User: A tryptophan sits beside phenylalanines on one helix of my target, a DUF6908 domain-containing protein from an unclassified Flavobacterium.

The target sequence is: METLNTKSRTIFCALIERMGTLDYLKFTNEPMMPLVIEYLNLTISTRFGKGKLYSLCHYFKQNGDQMQDPEMCFIVVDNRTEANSDIDLVSIIPYMFQQALGGIYQESIRFENFKIAEINEKIQRDHTLFADFWLRNIFESGYLDEKM

The starting minibinder, 83 residues long, is: MKSFSDKAEEYLKEVAKDAGFIDNPPALLQKMNLLEEMFIYLAKNENGEPLSEEEKEEVRKEFEKRFGKYKKNPKLFIKENFQ

Backbone model:
């Protein structure tokens, strides 16, 4: 079970920080696609600690319907404390990918009783590598840039 | 049998039309870059398995050959396919 690289974890934590106390935040970055982060209001137990589930999604509209393109879901285990804010205490583990237009839906981790039950290691590794690229793209495209 | 770059081109044409990216070259470019990585990491080979490192490298070369000029000038993709 692989976690995002250090730069990706830093970017993802910045997205969560922007949410503050909200469970949902839409980033607009015209002319780029909007980006949504959502806390899924669920925690699960992992060998690294309790993980909160989040989704990250670009949308476009097709005939008035919002289409996920793509969406990924993540387990976020944040063991940082006031005394130790080292990013190495954060694990971010992708577990699902979907793309509505292509009809693609993949789960790399199955949950049961709020615990990890099964992992497809090859698919999960590839989800992690794609997410590393996607989060770099998000950062370089300016979604976290200071805007009025 | 369609190649990954053929499938990606069909997908990009559909997204450009349906999402209005015809008038939005930066969003088209963002989608083009994400789609390449999607095929590299999320597509399955003829055996139904994730791509090997050699197959991933082949897809990267195929996409550069097909889309390299459009990544430098995404307006050209629009001109050639919609005008």
């Amino acid at each position: 079970m692989e976690t995002l690289n250090t730069k990706s974890r830093t970017i993802f934590c910045a997205l969560i920080e922007r949410m503050g106390t909200l469970d949902y935040l839409k980033f607009t970055n015209e002319p780029m696609m909007p980006l949504v982060i959502e806390y899924l209001n669920l925690t699960i137990s992992t060998r690294f600690g309790k993980g909160k589930l989040y989704s990250l999604c670009h949308y476009f509209k097709q005939n008035g319907d919002q289409m996920q393109d793509p969406e990924m879901c993540f387990i976020v285990v944040d063991n940082r404390t006031e005394a130790n804010s080292d990013i190495d205490l954060v694990s971010i583990i992708p577990y699902m990918f979907q793309q509505a237009l292509g009809g693609i839906y993949q789960e790399s981790i199955r949950f049961e009783n709020f615990k990890i039950a099964e992992i497809n290691e090859k698919i999960q590794r590839d989800h992690t590598l794609f997410a590393d690229f996607w989060l770099r793209n998000i950062f370089e495209s300016g979604y976290l840039d200071e805007k009025m | 049998m369609k190649s990954f770059s053929d499938k990606a081109e069909e997908y990009l044409k559909e997204v450009a039309k349906d999402a209005g990216f015809i008038d939005n070259p930066p969003a088209l470019l963002q989608k083009m870059n994400l789609l390449e990585e999607m095929f590299i990491y999320l597509a399955k080979n003829e055996n139904g398995e994730p791509l090997s490192e050699e197959e991933k490298e082949e897809v990267r070369k195929e996409f550069e050959k097909r889309f390299g000029k459009y990544k430098k000038n995404p307006k050209l993709f629009i001109k050639e396919n919609f005008q």

Advisor: That is the target's W134, near F130 and F133. The site also includes strand residues such as F60 and F97 and a loop carrying M32 and M33. All structures here, and all judgments of whether binding rises, falls or holds, are computed rather than measured.

User: Each trial mutates the baseline, meaning the best binder so far. What does F21L/L34Y do?

Advisor: It scores level with the baseline, which stays. On binder helix 2, Y34 keeps leucine's packing against target F133, W134 and N137 and adds hydrogen bonds to H58, W134 and N137. In the preceding loop, L21 loses phenylalanine's contact with target M33. Gains and losses may cancel.

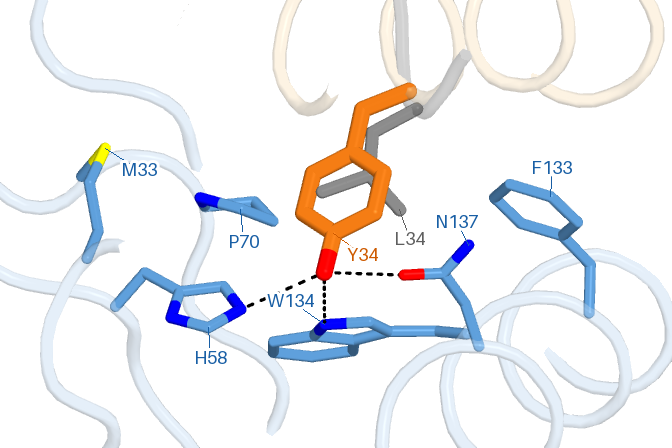
L34Y near target H58, W134 and N137, with the old side chain gray, the new one orange and target residues blue. The close-ups each come from a single predicted structure, whose polar contacts are dashed; a bond that most other predictions lack is treated as absent in the text.

User: How about Q30L/K31R, both in helix 2?

Advisor: That scores far below the baseline. Arginine preserves lysine's salt bridge to target D69, but leucine cannot make glutamine's hydrogen bonds to target N137, Y143 and the M33 backbone. Losing those is the likelier cause.

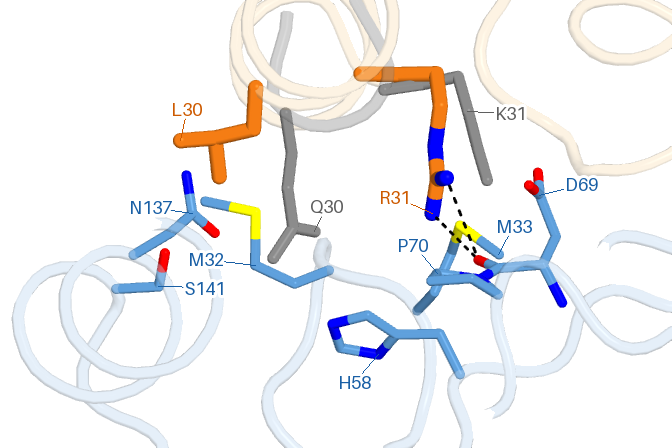
Q30L/K31R near target M32, M33, D69 and N137.

User: And Y11N/A19W/E37I?

Advisor: A weaker binder is expected. On helix 1, N11 loses tyrosine's hydrogen bonds to target D69 and Q99, while bulky W19 trades target F60 for Q62, M67 and L101. I37 packs against target F130 and F133 as glutamate does. No one mutation can be singled out.

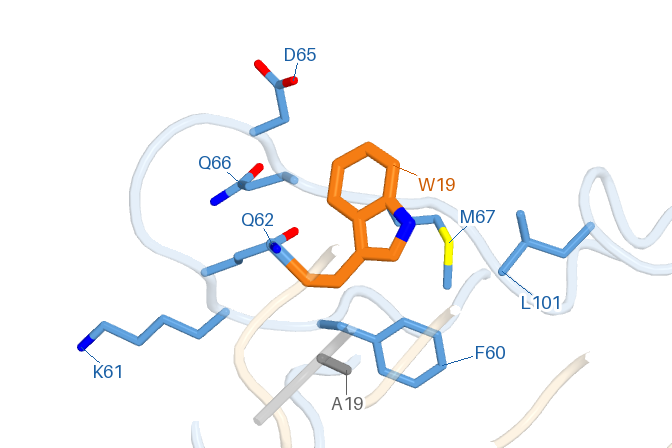
A19W near target F60, Q62, M67 and L101.

User: What happens with Q30L/P50Q?

Advisor: The pair scores far below the baseline. Q50, in a binder loop, gains a hydrogen bond to target D126, but L30 again offers only packing. Two large drops sharing Q30L suggest that this position needs a polar group.

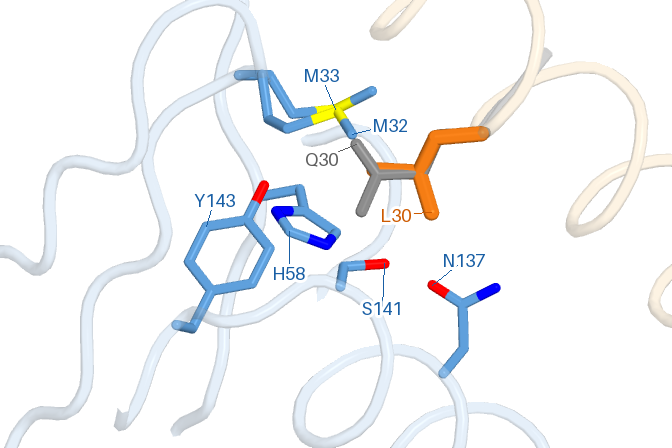
Q30L near target M33, H58, N137 and Y143.

User: What about N24I/E37V?

Advisor: This is expected to be a much weaker binder. Loop residue 24 loses its packing and backbone hydrogen bond with target P31. V37 still meets target F130 and F133, though valine's branching suits helices poorly. Binder A19 and F21 also lose contacts, so the effect may spread.

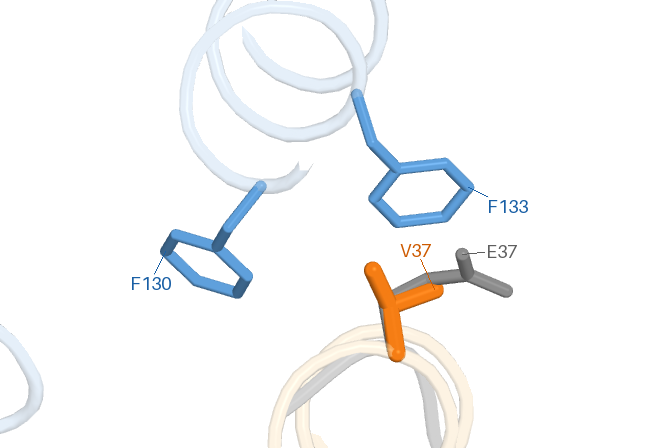
E37V beside target F130 and F133.

User: Next is Y41F/K56F.

Advisor: It scores below the baseline. F41 keeps target L129 and F130 but loses D126. On helix 3, F56 gives up lysine's salt bridge to that same aspartate, which may outweigh removing a positive charge from beside target R125.

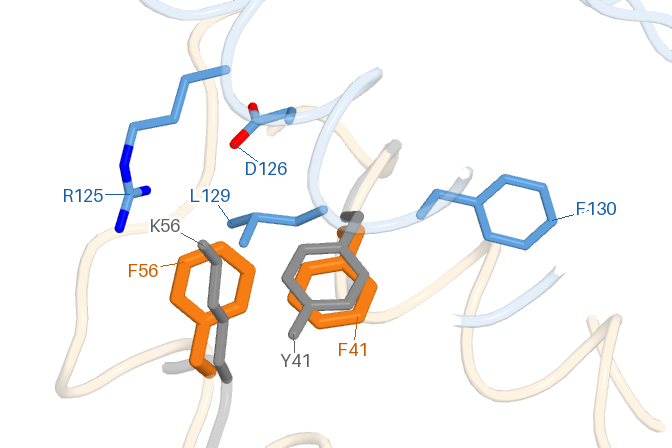
Y41F/K56F near target R125, D126, L129 and F130.

User: How does L42N/E53D fare?

Advisor: It scores above the baseline and replaces it. N42, late in helix 2, keeps its packing on target F97 and its backbone hydrogen bond to Q106, but leaves F130. D53 has no lasting target contact. Those changes do not explain the gain, though elsewhere binder A27 now meets target M32 and binder Q30 bonds to target S141.

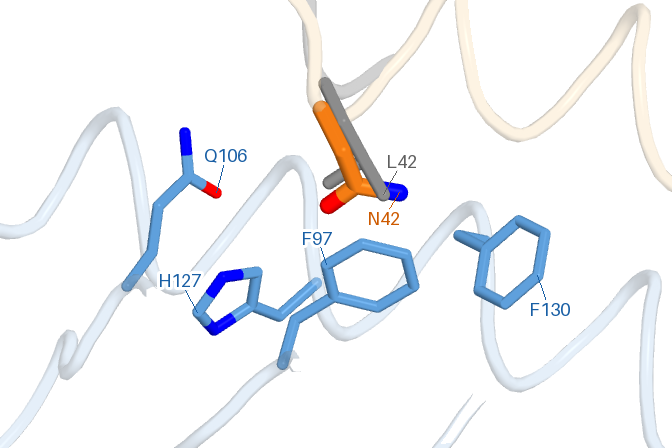
L42N near target F97, Q106 and F130.

User: From there, what does Y41L/K44M give?

Advisor: The score is essentially unchanged, so the baseline stays. L41 keeps target D126 and F130 and exchanges L129 for F97 and H127, suggesting that a ring is not essential here. Loop residue 44 has little target contact either way.

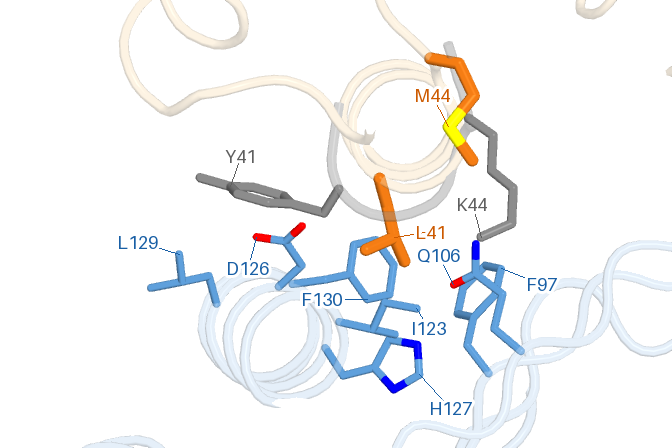
Y41L/K44M near target F97, Q106, H127 and F130.

User: And D18E/E37I?

Advisor: The design is expected to be a weaker binder. The longer E18 on helix 1 reaches target F60 but loses aspartate's hydrogen bond to Q62. I37 keeps the same aromatic partners, yet every trial so far with a branched hydrophobe there scores lower, always alongside other mutations.

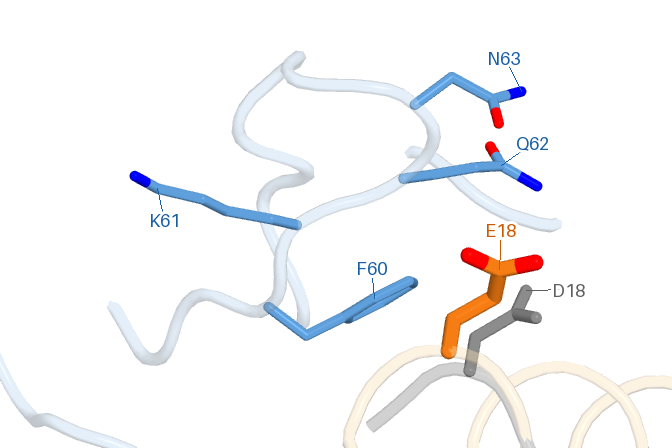
D18E near target F60 and Q62.

User: What about L34K/L51K?

Advisor: It scores far below the baseline, and the complex cannot be modelled with confidence. Binder L34 lies against target F133 and W134, whereas L51 only grazes target K122. Burying a charge against those rings is a plausible cause, but there are no reliable new contacts to check.

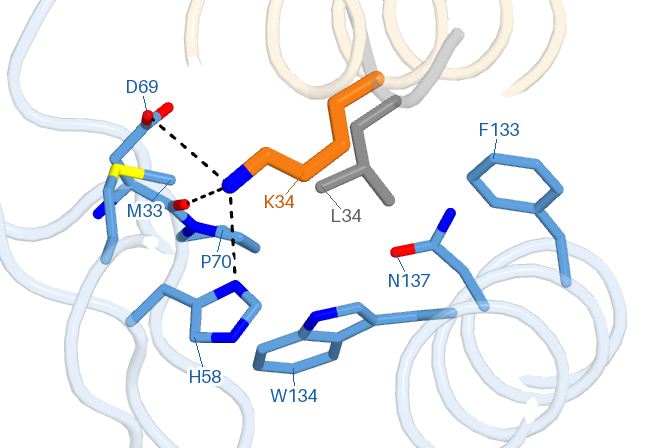
L34K near target F133, W134 and N137.

User: How does A19V/M38N/K44Q compare?

Advisor: It scores below the baseline. V19 still touches target F60, and Q44 remains peripheral. In helix 2, N38 hydrogen-bonds to target Q99 but loses methionine's packing on P70 and F130. A short polar side chain probably fills this hydrophobic space less well.

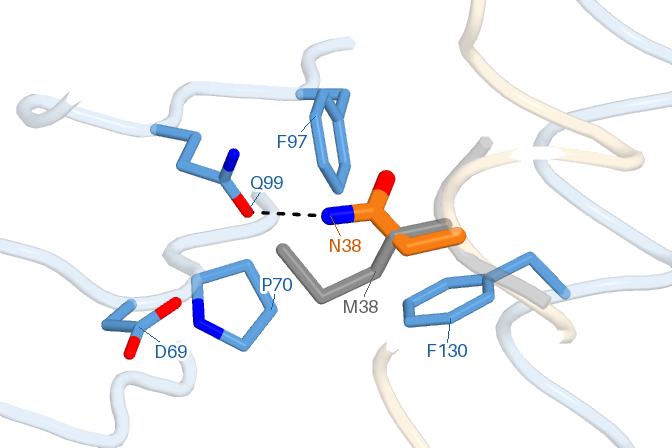
M38N near target P70, F97, Q99 and F130.

User: And A19F/N42Y/P50D?

Advisor: A much weaker binder is expected. F19 adds contact with target M33, and Y42 with H127 and F130. However, D50 loses proline's packing on target K122 and I123 and puts a negative charge near D126. Repulsion or crowding by the new rings could be responsible.

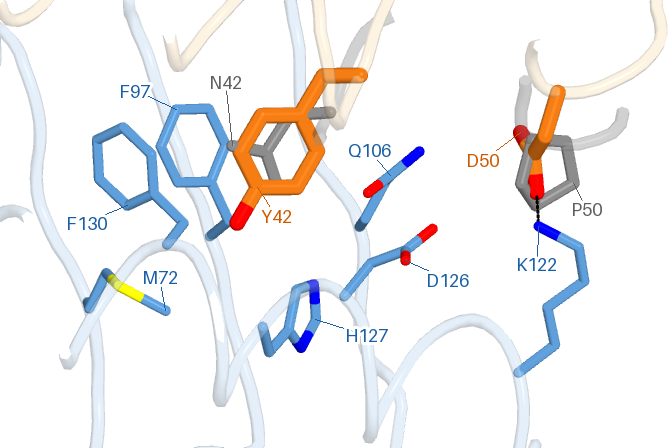
N42Y/P50D near target F97, K122, D126 and H127.

User: What does D18W/Q30E/K31Y do?

Advisor: This is expected to be a stronger binder and becomes the baseline. W18 trades a hydrogen bond to target Q62 for broader packing that includes D65 and M67. E30 bonds to target Y143 and the M33 backbone in place of N137 and S141. Y31 replaces the salt bridge to target D69 with a hydrogen bond and lays its ring against M33 and F60. Any of these may contribute.

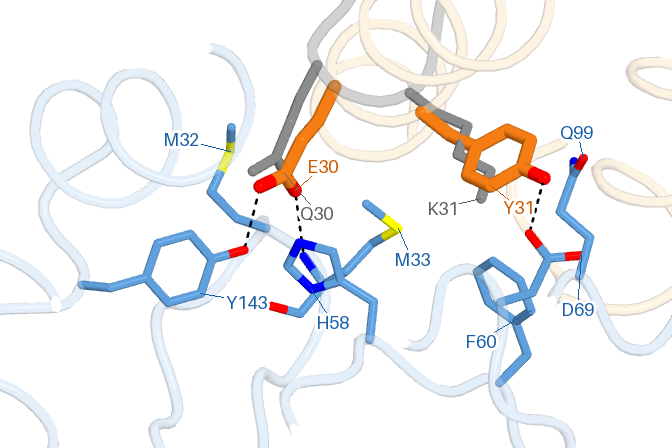
Q30E/K31Y near target M33, F60, D69 and Y143.

User: Then F21L/Y31V?

Advisor: That scores far below the baseline. V31 retains target M33 but loses F60 and D69, and L21 scarcely reaches F60. Since F21L also appears in an earlier neutral trial, losing tyrosine's reach and hydroxyl is the stronger suspect.

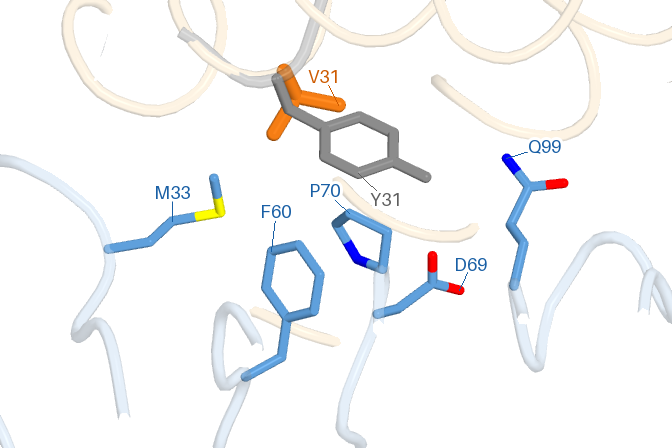
Y31V near target M33, F60 and D69.

User: What about N24L/Y41F?

Advisor: The score falls far below the baseline's. L24 cannot hydrogen-bond to the backbone of target P31, and F41 only brushes target D126 and F130. Neighboring binder N42 also loses its packing on target F97. Both ends of helix 2 may be unsettled.

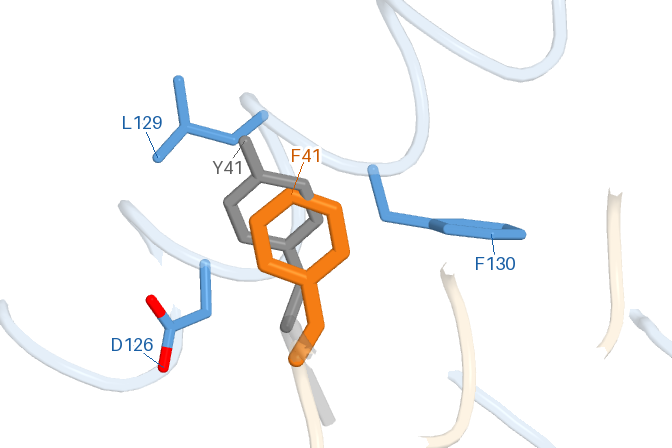
Y41F near target D126, L129 and F130.

User: And A19F/P26R/Y31T?

Advisor: It is expected to be a far weaker binder, and its pose shifts. F19 spreads onto target M33 and P34, R26 moves from target P31 to M32, and short T31 makes no lasting contact. Losing tyrosine's hold on target D69 may matter, as may added bulk at 19.

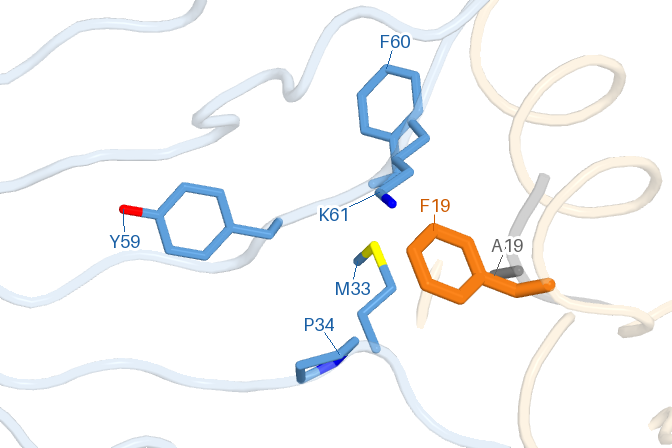
A19F near target M33, P34 and F60, with the old binder laid onto the new pose.

User: How does Y11L/W18N turn out?

Advisor: It scores above the baseline and is carried forward. L11 keeps the packing on target L101 and G102 without tyrosine's hydrogen bonds. N18 leaves target D65 and M67 to lie against F60 and Q62, and binder E14 regains a hydrogen bond to target Q62. Smaller side chains may seat helix 1 better, though neither mutation is tested alone.

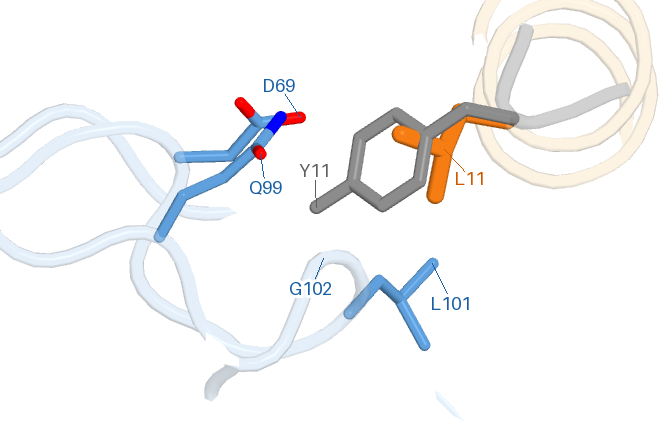
Y11L near target D69, L101 and G102.

User: What about F21H/A27S/Y31Q?

Advisor: This scores far below the baseline. H21 stays marginal, and S27 touches target M32 as alanine does. Q31 loses tyrosine's hydrogen bond to target D69 and most of its packing on M33, suggesting that polarity alone cannot replace the ring.

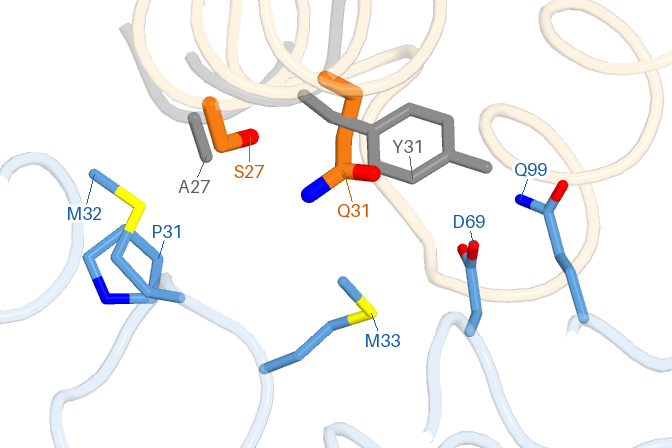
Y31Q/A27S near target M32, M33 and D69.

User: Which design is best overall?

Advisor: The one carrying Y11L/D18N/Q30E/K31Y/L42N/E53D. It scores far above the start, with a confidently predicted interface.

Its sequence is: MKSFSDKAEELLKEVAKNAGFIDNPPALLEYMNLLEEMFIYNAKNENGEPLSDEEKEEVRKEFEKRFGKYKKNPKLFIKENFQ

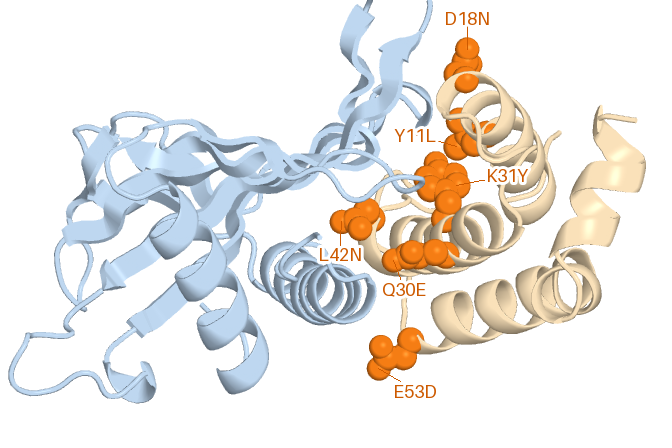
The final complex, with the target pale blue, the binder pale orange and side chains that differ from the start as orange spheres.

User: So what does this target want from a binder?

Advisor: The predictions favor a helix 2 that combines hydrophobic packing with well-placed polar groups. Binder L34 and M38 cover the target's aromatic patch of F97, F130, F133 and W134, flanked by E37 and Y41. Tyrosine at 34 and leucine at 41 appear tolerated. Position 30 favors a hydrogen-bonding side chain, such as glutamate toward target N137 and S141, and position 31 favors tyrosine, spanning target M33 and D69.

On helix 1, the favored design has L11 against target L101, N18 against target F60 and Q62, and a small A19. It also has binder N24 by target P31, N42 by target F97, P50 by target K122, and K56 paired with target D126.

Because the mutations come in groups, the warnings are inferences. The predictions disfavor leucine at 30, valine, threonine or glutamine at 31, lysine at 34, asparagine at 38 and phenylalanine at 41. They also argue against hydrophobes at 24, branched hydrophobes at 37, large rings at 19 and a negative charge at 50, beside the target's D126.